Researcher: A phenylalanine on a loop stands out at this site, near a histidine and flanking glutamates. The target is a bacterial blue (type 1) copper domain-containing protein: MGKLRMLAAAGALVLAACSSTPAPQEVRVEATEFAFGPATIEVTAGLPVTLTLANVGSVEHDLTVQEIPLAERSAAEGPMEGHTMSPEAEQAQLHVAAPAGQPAELTFTPTQPGTYEFACSVPGHKEAGMIGTLVVRP

The starting design is a 90-residue minibinder: QSFAKRFFKREFKRLFKKTKFPESEAEKYFALFDAMFEIKLKNPGSDEDKKIIEKLVKRMQKNFEKYPKDDEEKDFVRIFFKAFRKYMFS

This is the structural model for those sequences.
Amino acid sequence: MGKLRMLAAAGALVLAACSSTPAPQEVRVEATEFAFGPATIEVTAGLPVTLTLANVGSVEHDLTVQEIPLAERSAAEGPMEGHTMSPEAEQAQLHVAAPAGQPAELTFTPTQPGTYEFACSVPGHKEAGMIGTLVVRP
Amino acid sequence: QSFAKRFFKREFKRLFKKTKFPESEAEKYFALFDAMFEIKLKNPGSDEDKKIIEKLVKRMQKNFEKYPKDDEEKDFVRIFFKAFRKYMFS
């Protein structure tokens, strides 16, 4: 009985170790002239996020978050042809740009629960209403 | 840049000066102006883009009309937006 309990406990530890790996959070945001859909996205702090910016519009769009606590640096994914970096995009802690009709990907791990504004930094797009909210849950 | 964009940008600057509209708001409205011209020039004649531009022009004019103005300033705002609409929806 004690040896079988130890083997079952060892098996449970292996299963627990396999289940301890966080699953990536996949989110998709569409960009049009001049909106994000959805305008509110929710993610969990401490878990990796893969955000797809799907530009279904006729002009260039990006997605920026100026300040957000992150575990790791994120890199822009997708074509950067003809994209002019605004000062806001250059200073943003999250940035991904998508040419008209093309998707782009951004991977990041937020560390602090809260609400964070995201916006398109292409001149005039934020003012036209291209704003959203990233909700980071505990 | 188009010749019309330079003309209307110059008239828009005069609108701010003439009406004493808050200078702290000026950059926001110039950015919005640039976004409207971006889609106007990209897809001229697009009915979908005209609807987007109409919403933005309406909002812009409504915000300009919030401030107290004499009759001359009110006329200048009205004349500017009349000419601007005529161009944007042509």

Modeller: Every structure and outcome here is computed, not measured. That phenylalanine is the target's F34. The site also includes its loop residues E33, S58, V59, P123, G124 and G129, and its helical H125, E127 and A128. The binder faces them with helices 2 and 3, and all replacements are in the binder.

Researcher: Would you expect K28L/E38I/I39V to help it engage the target?

Modeller: No, it should hinder engagement severely. In the parent sequence, K28 lies against the target's E127, E38 hydrogen-bonds to H125, and I39 covers E33 and F34. The mutant has no reliable placement, perhaps because it gives up polar partners while shrinking a hydrophobic one.

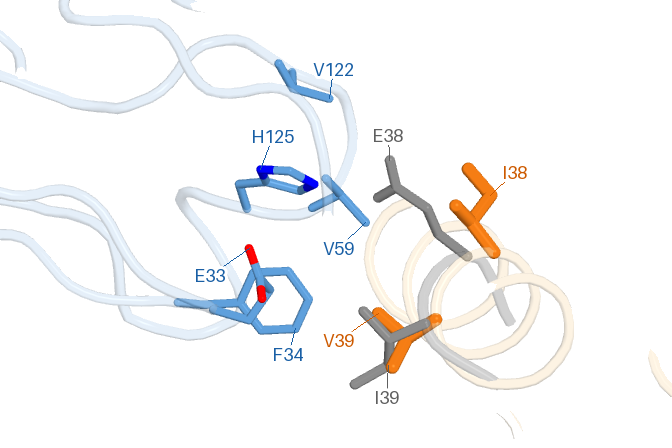
I39V and E38I are laid onto the parent pose near target E33, F34, V59 and H125, with old side chains gray, new ones orange and target residues blue. Dashes in these pictures mark polar contacts in a single prediction; the discussion ignores those that don't recur across predictions.

Researcher: Is L32V/E38S/I39L a stronger binder?

Modeller: No, it is predicted to be much weaker. L32 normally rests on the target's E127 and A128, and E38 reaches V59 and H125. Serine may be too short for that reach, but no dependable complex emerges to separate the replacements.

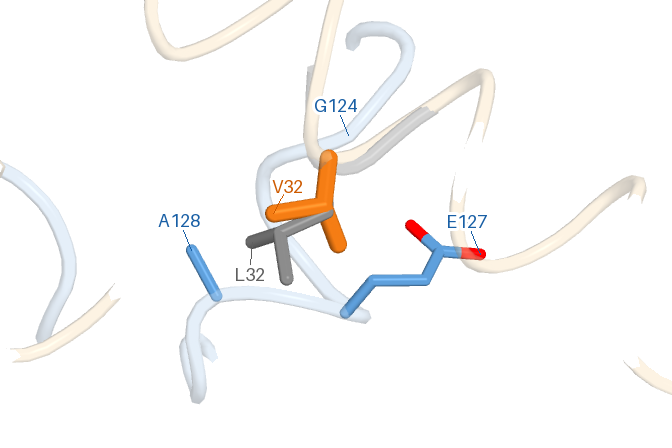
L32V is overlaid on the parent pose beside target G124, E127 and A128.

Researcher: Explain briefly how I39L/L56V/N63K changes binding.

Modeller: It erodes predicted binding. V56 still meets the target's F34 and A128, but L39 only grazes E33 and S58, and position 63 makes no lasting contact. The hydrogen bonds to H125 and S58 disappear, which new packing around P123, G124 and E127 apparently cannot offset.

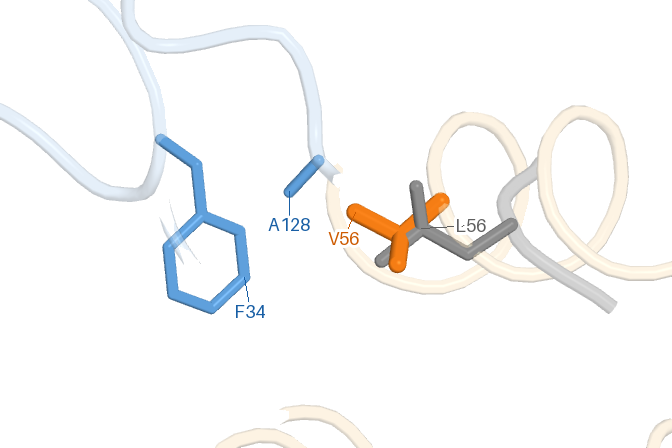
L56V is shown with target F34 and A128.

Researcher: True or false: K28R/L32F/I52L would outperform the parent sequence.

Modeller: False, it should fall far short. K28 and L32 ordinarily meet the target's E127, and I52 meets E33 and F34. Charge and hydrophobic character are conserved, yet docking becomes uncertain, suggesting that shape matters too.

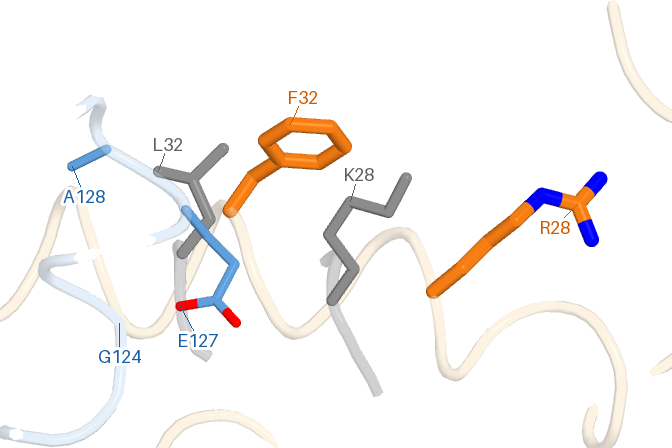
L32F and K28R are laid onto the parent pose near target G124, E127 and A128.

Researcher: In short, what is the expected effect of A31N/A35V/R59L?

Modeller: It is expected to diminish binding greatly. Little A35 sits against the target's F34 and G124, A31 skims the nearby surface, and R59 hydrogen-bonds to the E127 backbone. Leucine cannot make that bond, and larger residues may crowd the alanine sites, though there is no trustworthy pose to check.

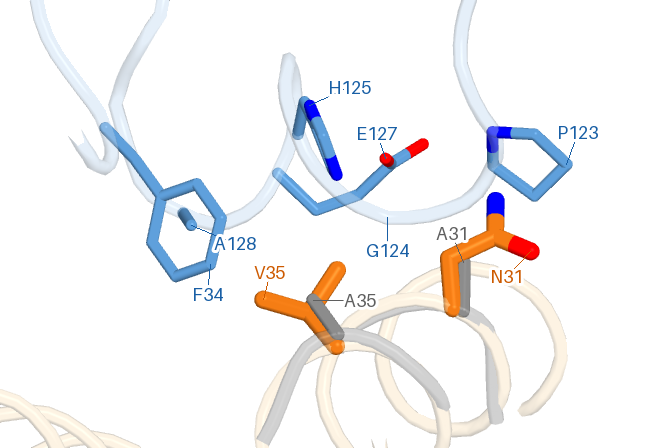
A35V and A31N are overlaid on the parent pose near target F34, P123 and G124.

Researcher: Would you expect A31I/L32F/I39T to help?

Modeller: No, it should hinder engagement. The binder settles differently, with F32 against the target's F34, G124, H125 and A128. I31 finds no steady partner, and T39 lacks isoleucine's contact with F34, so the ring's broader packing seems a poor trade.

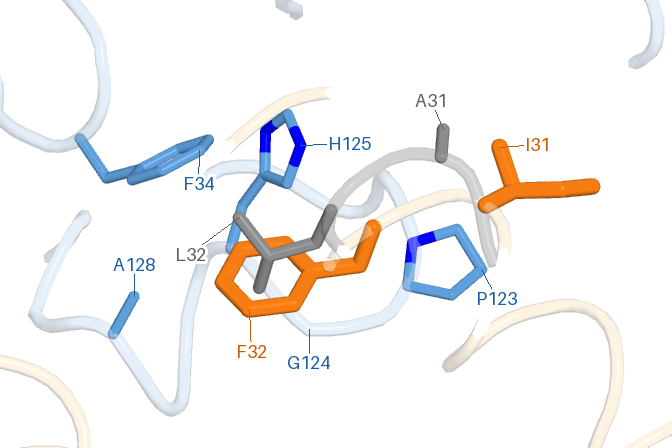
L32F and A31I appear near target F34, G124, H125 and A128, with the old binder laid onto the new pose.

Researcher: Does L32R/E38S/K42Q bind more strongly?

Modeller: No, far more weakly in the prediction, with no convincing pose. K42 only brushes the target's S58 and V59 beforehand, so likelier causes are a charge where L32 packs and the loss of E38's reach.

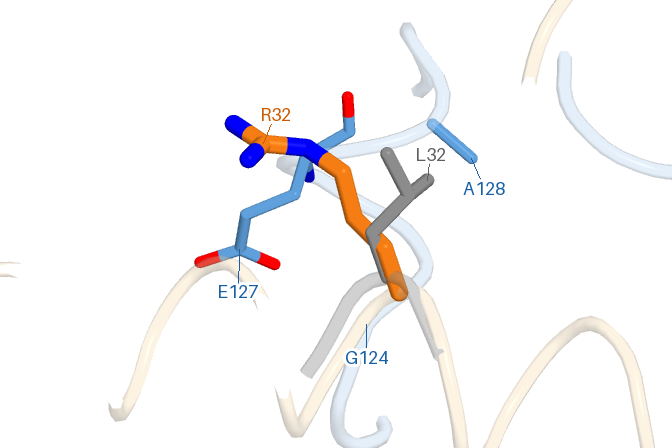
L32R is placed on the parent pose beside target G124, E127 and A128.

Researcher: How does I39L/D49A/F76E change binding?

Modeller: It boosts predicted binding, and this mutant becomes the parent sequence. L39 keeps the packing on the target's E33 and F34, while D49A removes a negative charge close to E33. Relieved repulsion is plausible, but it is not isolated from I39L or F76E, which has no steady target contact.

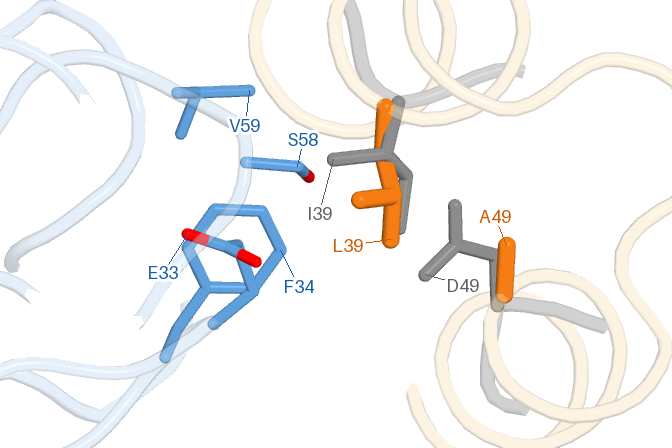
I39L and D49A are shown with target E33, F34, S58 and V59.

Researcher: True or false: N43A/P68A would outperform this parent sequence.

Modeller: True, it is predicted to, and both loop replacements carry forward. The contacts do not explain why: position 43 loses its hydrogen bond to the target's S58, E38 loses its bond to H125, and position 68 has no regular partner.

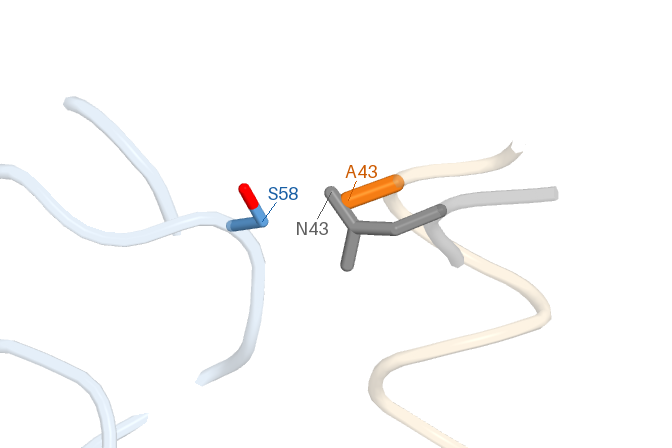
N43A is shown beside target S58.

Researcher: What effect is expected from F3A/E23K?

Modeller: Essentially none is expected, so the parent sequence stays. Neither position, in helices 1 and 2 respectively, consistently touches the target before or after.

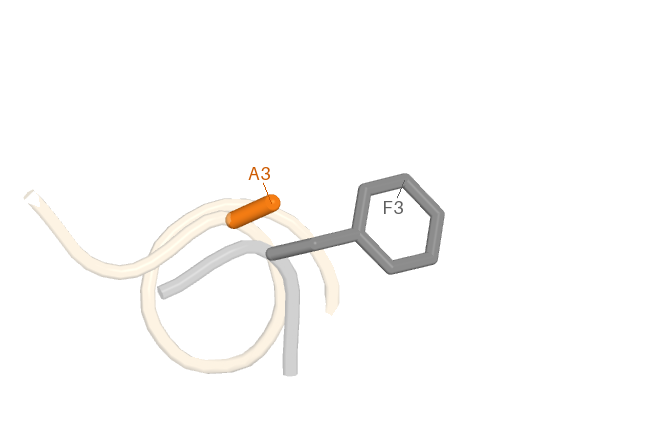
F3A is shown with no target residue near enough to draw.

Researcher: Should K28D/L32V help engagement?

Modeller: No, it should hinder it. V32 retains leucine's contacts with the target's E127 and A128. D28 also stays against E127, but puts a negative charge where a positive one was, which probably repels the glutamate.

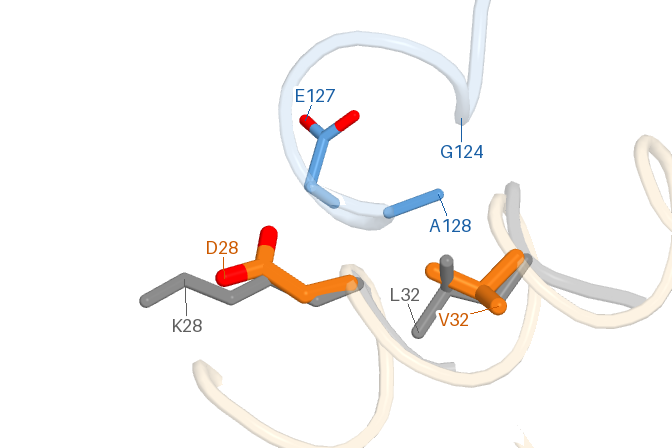
L32V and K28D appear with target G124, E127 and A128.

Researcher: Is I52Y/L56I a stronger binder?

Modeller: No, it is modelled as much weaker. Both helix 3 positions normally touch the target's F34. Y52 keeps only E33, while I56 keeps F34 but loses A128. The fit around the ring seems sensitive to size and branching.

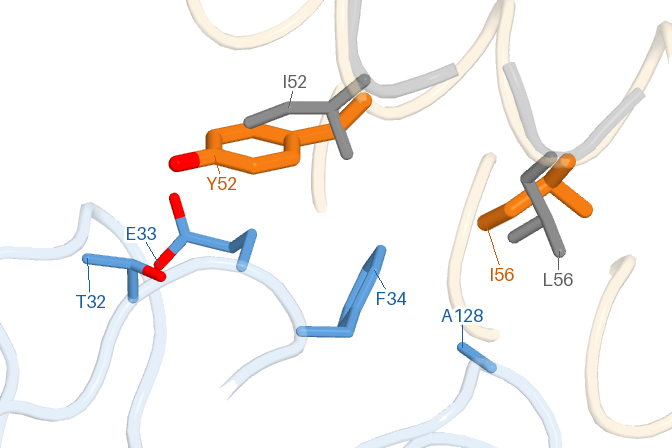
I52Y and L56I are shown with target E33, F34 and A128.

Researcher: What does K28L/L39N/R59E do to binding?

Modeller: It sharply erodes predicted binding, leaving no credible placement. K28L removes the positive charge beside the target's E127, R59E adds a negative one nearby, and L39N makes a partner of F34 polar. Any of these could contribute.

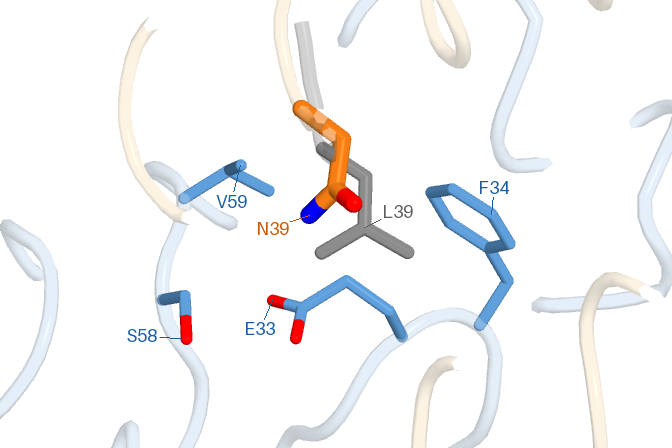
L39N is laid onto the parent pose near target E33, F34, S58 and V59.

Researcher: True or false: K28D/I52V/R59F would beat the parent sequence.

Modeller: False, it should underperform badly. The binder shifts, moving position 28 from the target's E127 to P123, while V52 keeps F34 but loses E33. F59 lies across P123, G124 and E127, where arginine made at most light contact, and may favor this other arrangement.

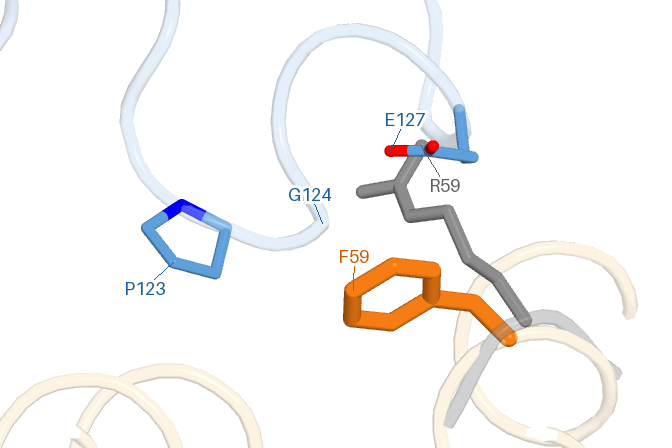
R59F appears with target P123, G124 and E127, with the old binder laid onto the new pose.

Researcher: Briefly, what should I expect from L32V/A83D?

Modeller: No real change in binding is expected, and neither replacement is kept. V32 still meets the target's E127 and A128, A31 gains contact with E127, and D83 has no steady partner. Valine's tolerance here points to K28D as the liability in K28D/L32V.

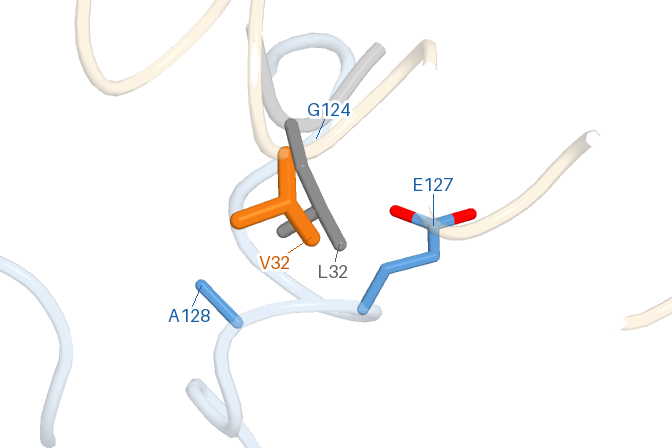
L32V is shown beside target G124, E127 and A128.

Researcher: Would K28H/L56Y help?

Modeller: No, it should hinder engagement greatly. Yet H28 stays on the target's E127, Y56 keeps F34 and A128 while adding a hydrogen bond to the A128 backbone, and E38 regains its bond to H125. These contacts do not account for the loss, though tyrosine's bulk or histidine's weaker charge might.

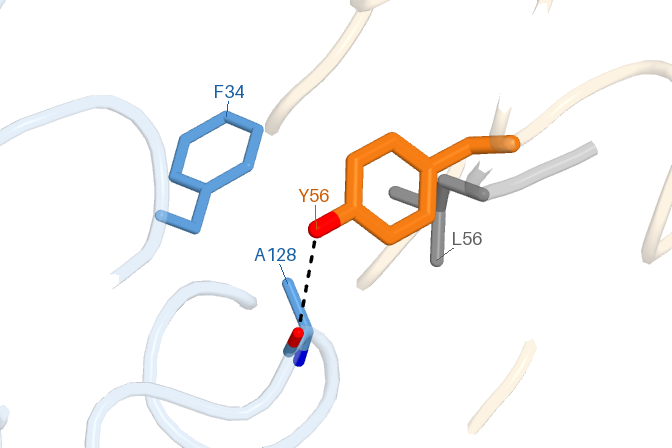
L56Y appears with target F34 and A128.

Researcher: Is A31K/R59W stronger?

Modeller: No, its computed binding is far weaker. The pose changes: position 31 leaves the target's P123 and G124 to graze V59, while W59 covers P123, G124 and E127. As with F59, an aromatic residue here may encourage a less favorable orientation.

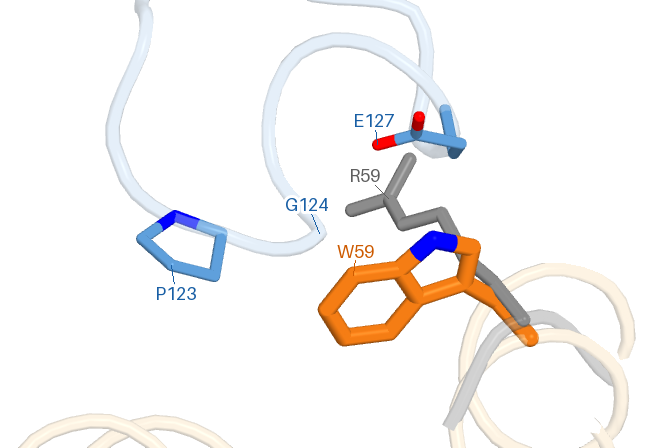
R59W is shown with target P123, G124 and E127, with the old binder laid onto the new pose.

Researcher: How does A31G/A43G alter binding?

Modeller: It erodes predicted binding heavily. The glycines keep the alanines' faint contacts with the target's P123, G124 and S58, but K42 no longer rests on V59, as it does in this parent sequence. Extra flexibility in helix 2 and the following loop is a possible cause.

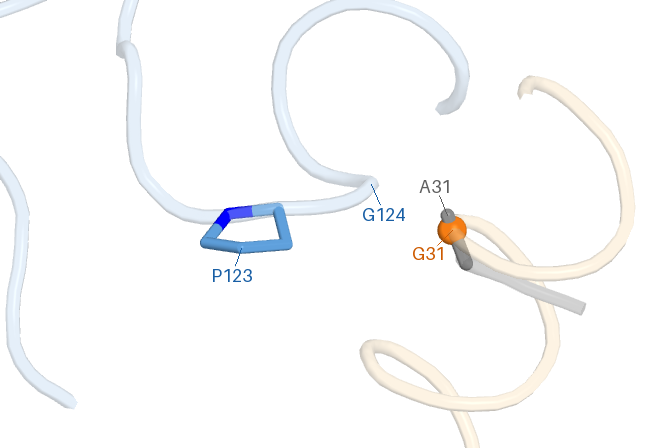
A31G appears beside target P123 and G124.

Researcher: True or false: E38I/L56H would outperform the parent sequence.

Modeller: False, it should do far worse. E38 normally lies along the target's V59, and L56 against F34 and A128. Branched isoleucine and polar histidine may fit those places poorly, but the mutant cannot be positioned with any certainty.

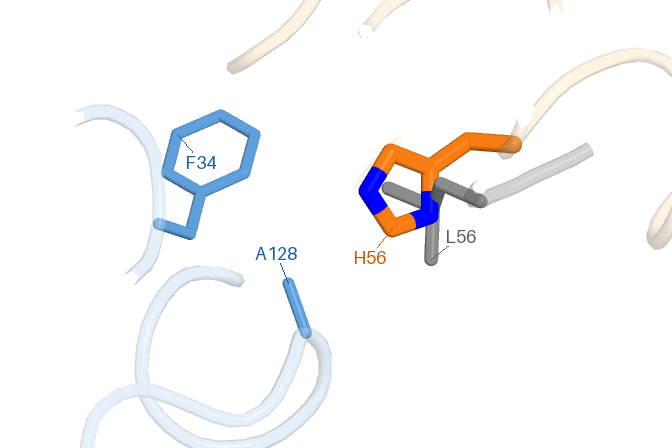
L56H is overlaid on the parent pose near target F34 and A128.

Researcher: Which design is best overall?

Modeller: The one carrying I39L/N43A/D49A/P68A/F76E, predicted to be far better than the start, with a confidently modelled interface: QSFAKRFFKREFKRLFKKTKFPESEAEKYFALFDAMFELKLKAPGSDEAKKIIEKLVKRMQKNFEKYAKDDEEKDEVRIFFKAFRKYMFS

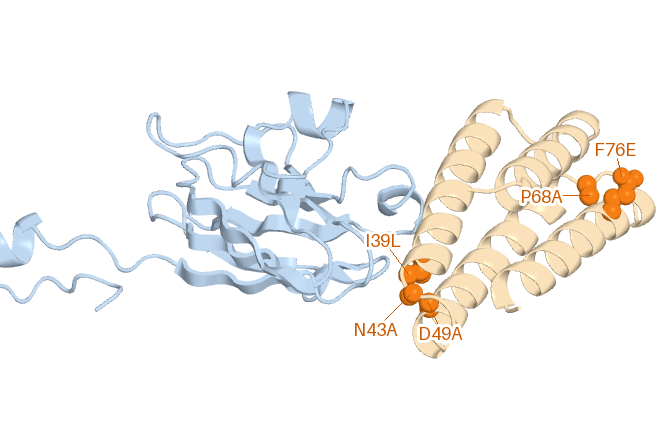
The final complex shows the target in pale blue and the binder in pale orange, with side chains that differ from the start as orange spheres.

Researcher: What does this target want from a binder?

Modeller: The predictions favor a close aliphatic fit around the target's F34, supplied by a small A35 with L39, I52 and L56. Near its E127 and A128, they favor lysine at binder position 28 and leucine or valine at 32. The long side chains of E38 and K42 cover the target's V59, and alanine suits binder positions 31, 43 and 49.

They disfavor acids beside the target's E33 or E127, polar or aromatic replacements around F34, aromatic residues at binder position 59, and glycines at 31 and 43 together. Extra contacts or hydrogen bonds alone do not ensure better predicted binding. Because every mutant combines replacements, these preferences for individual positions remain inferences.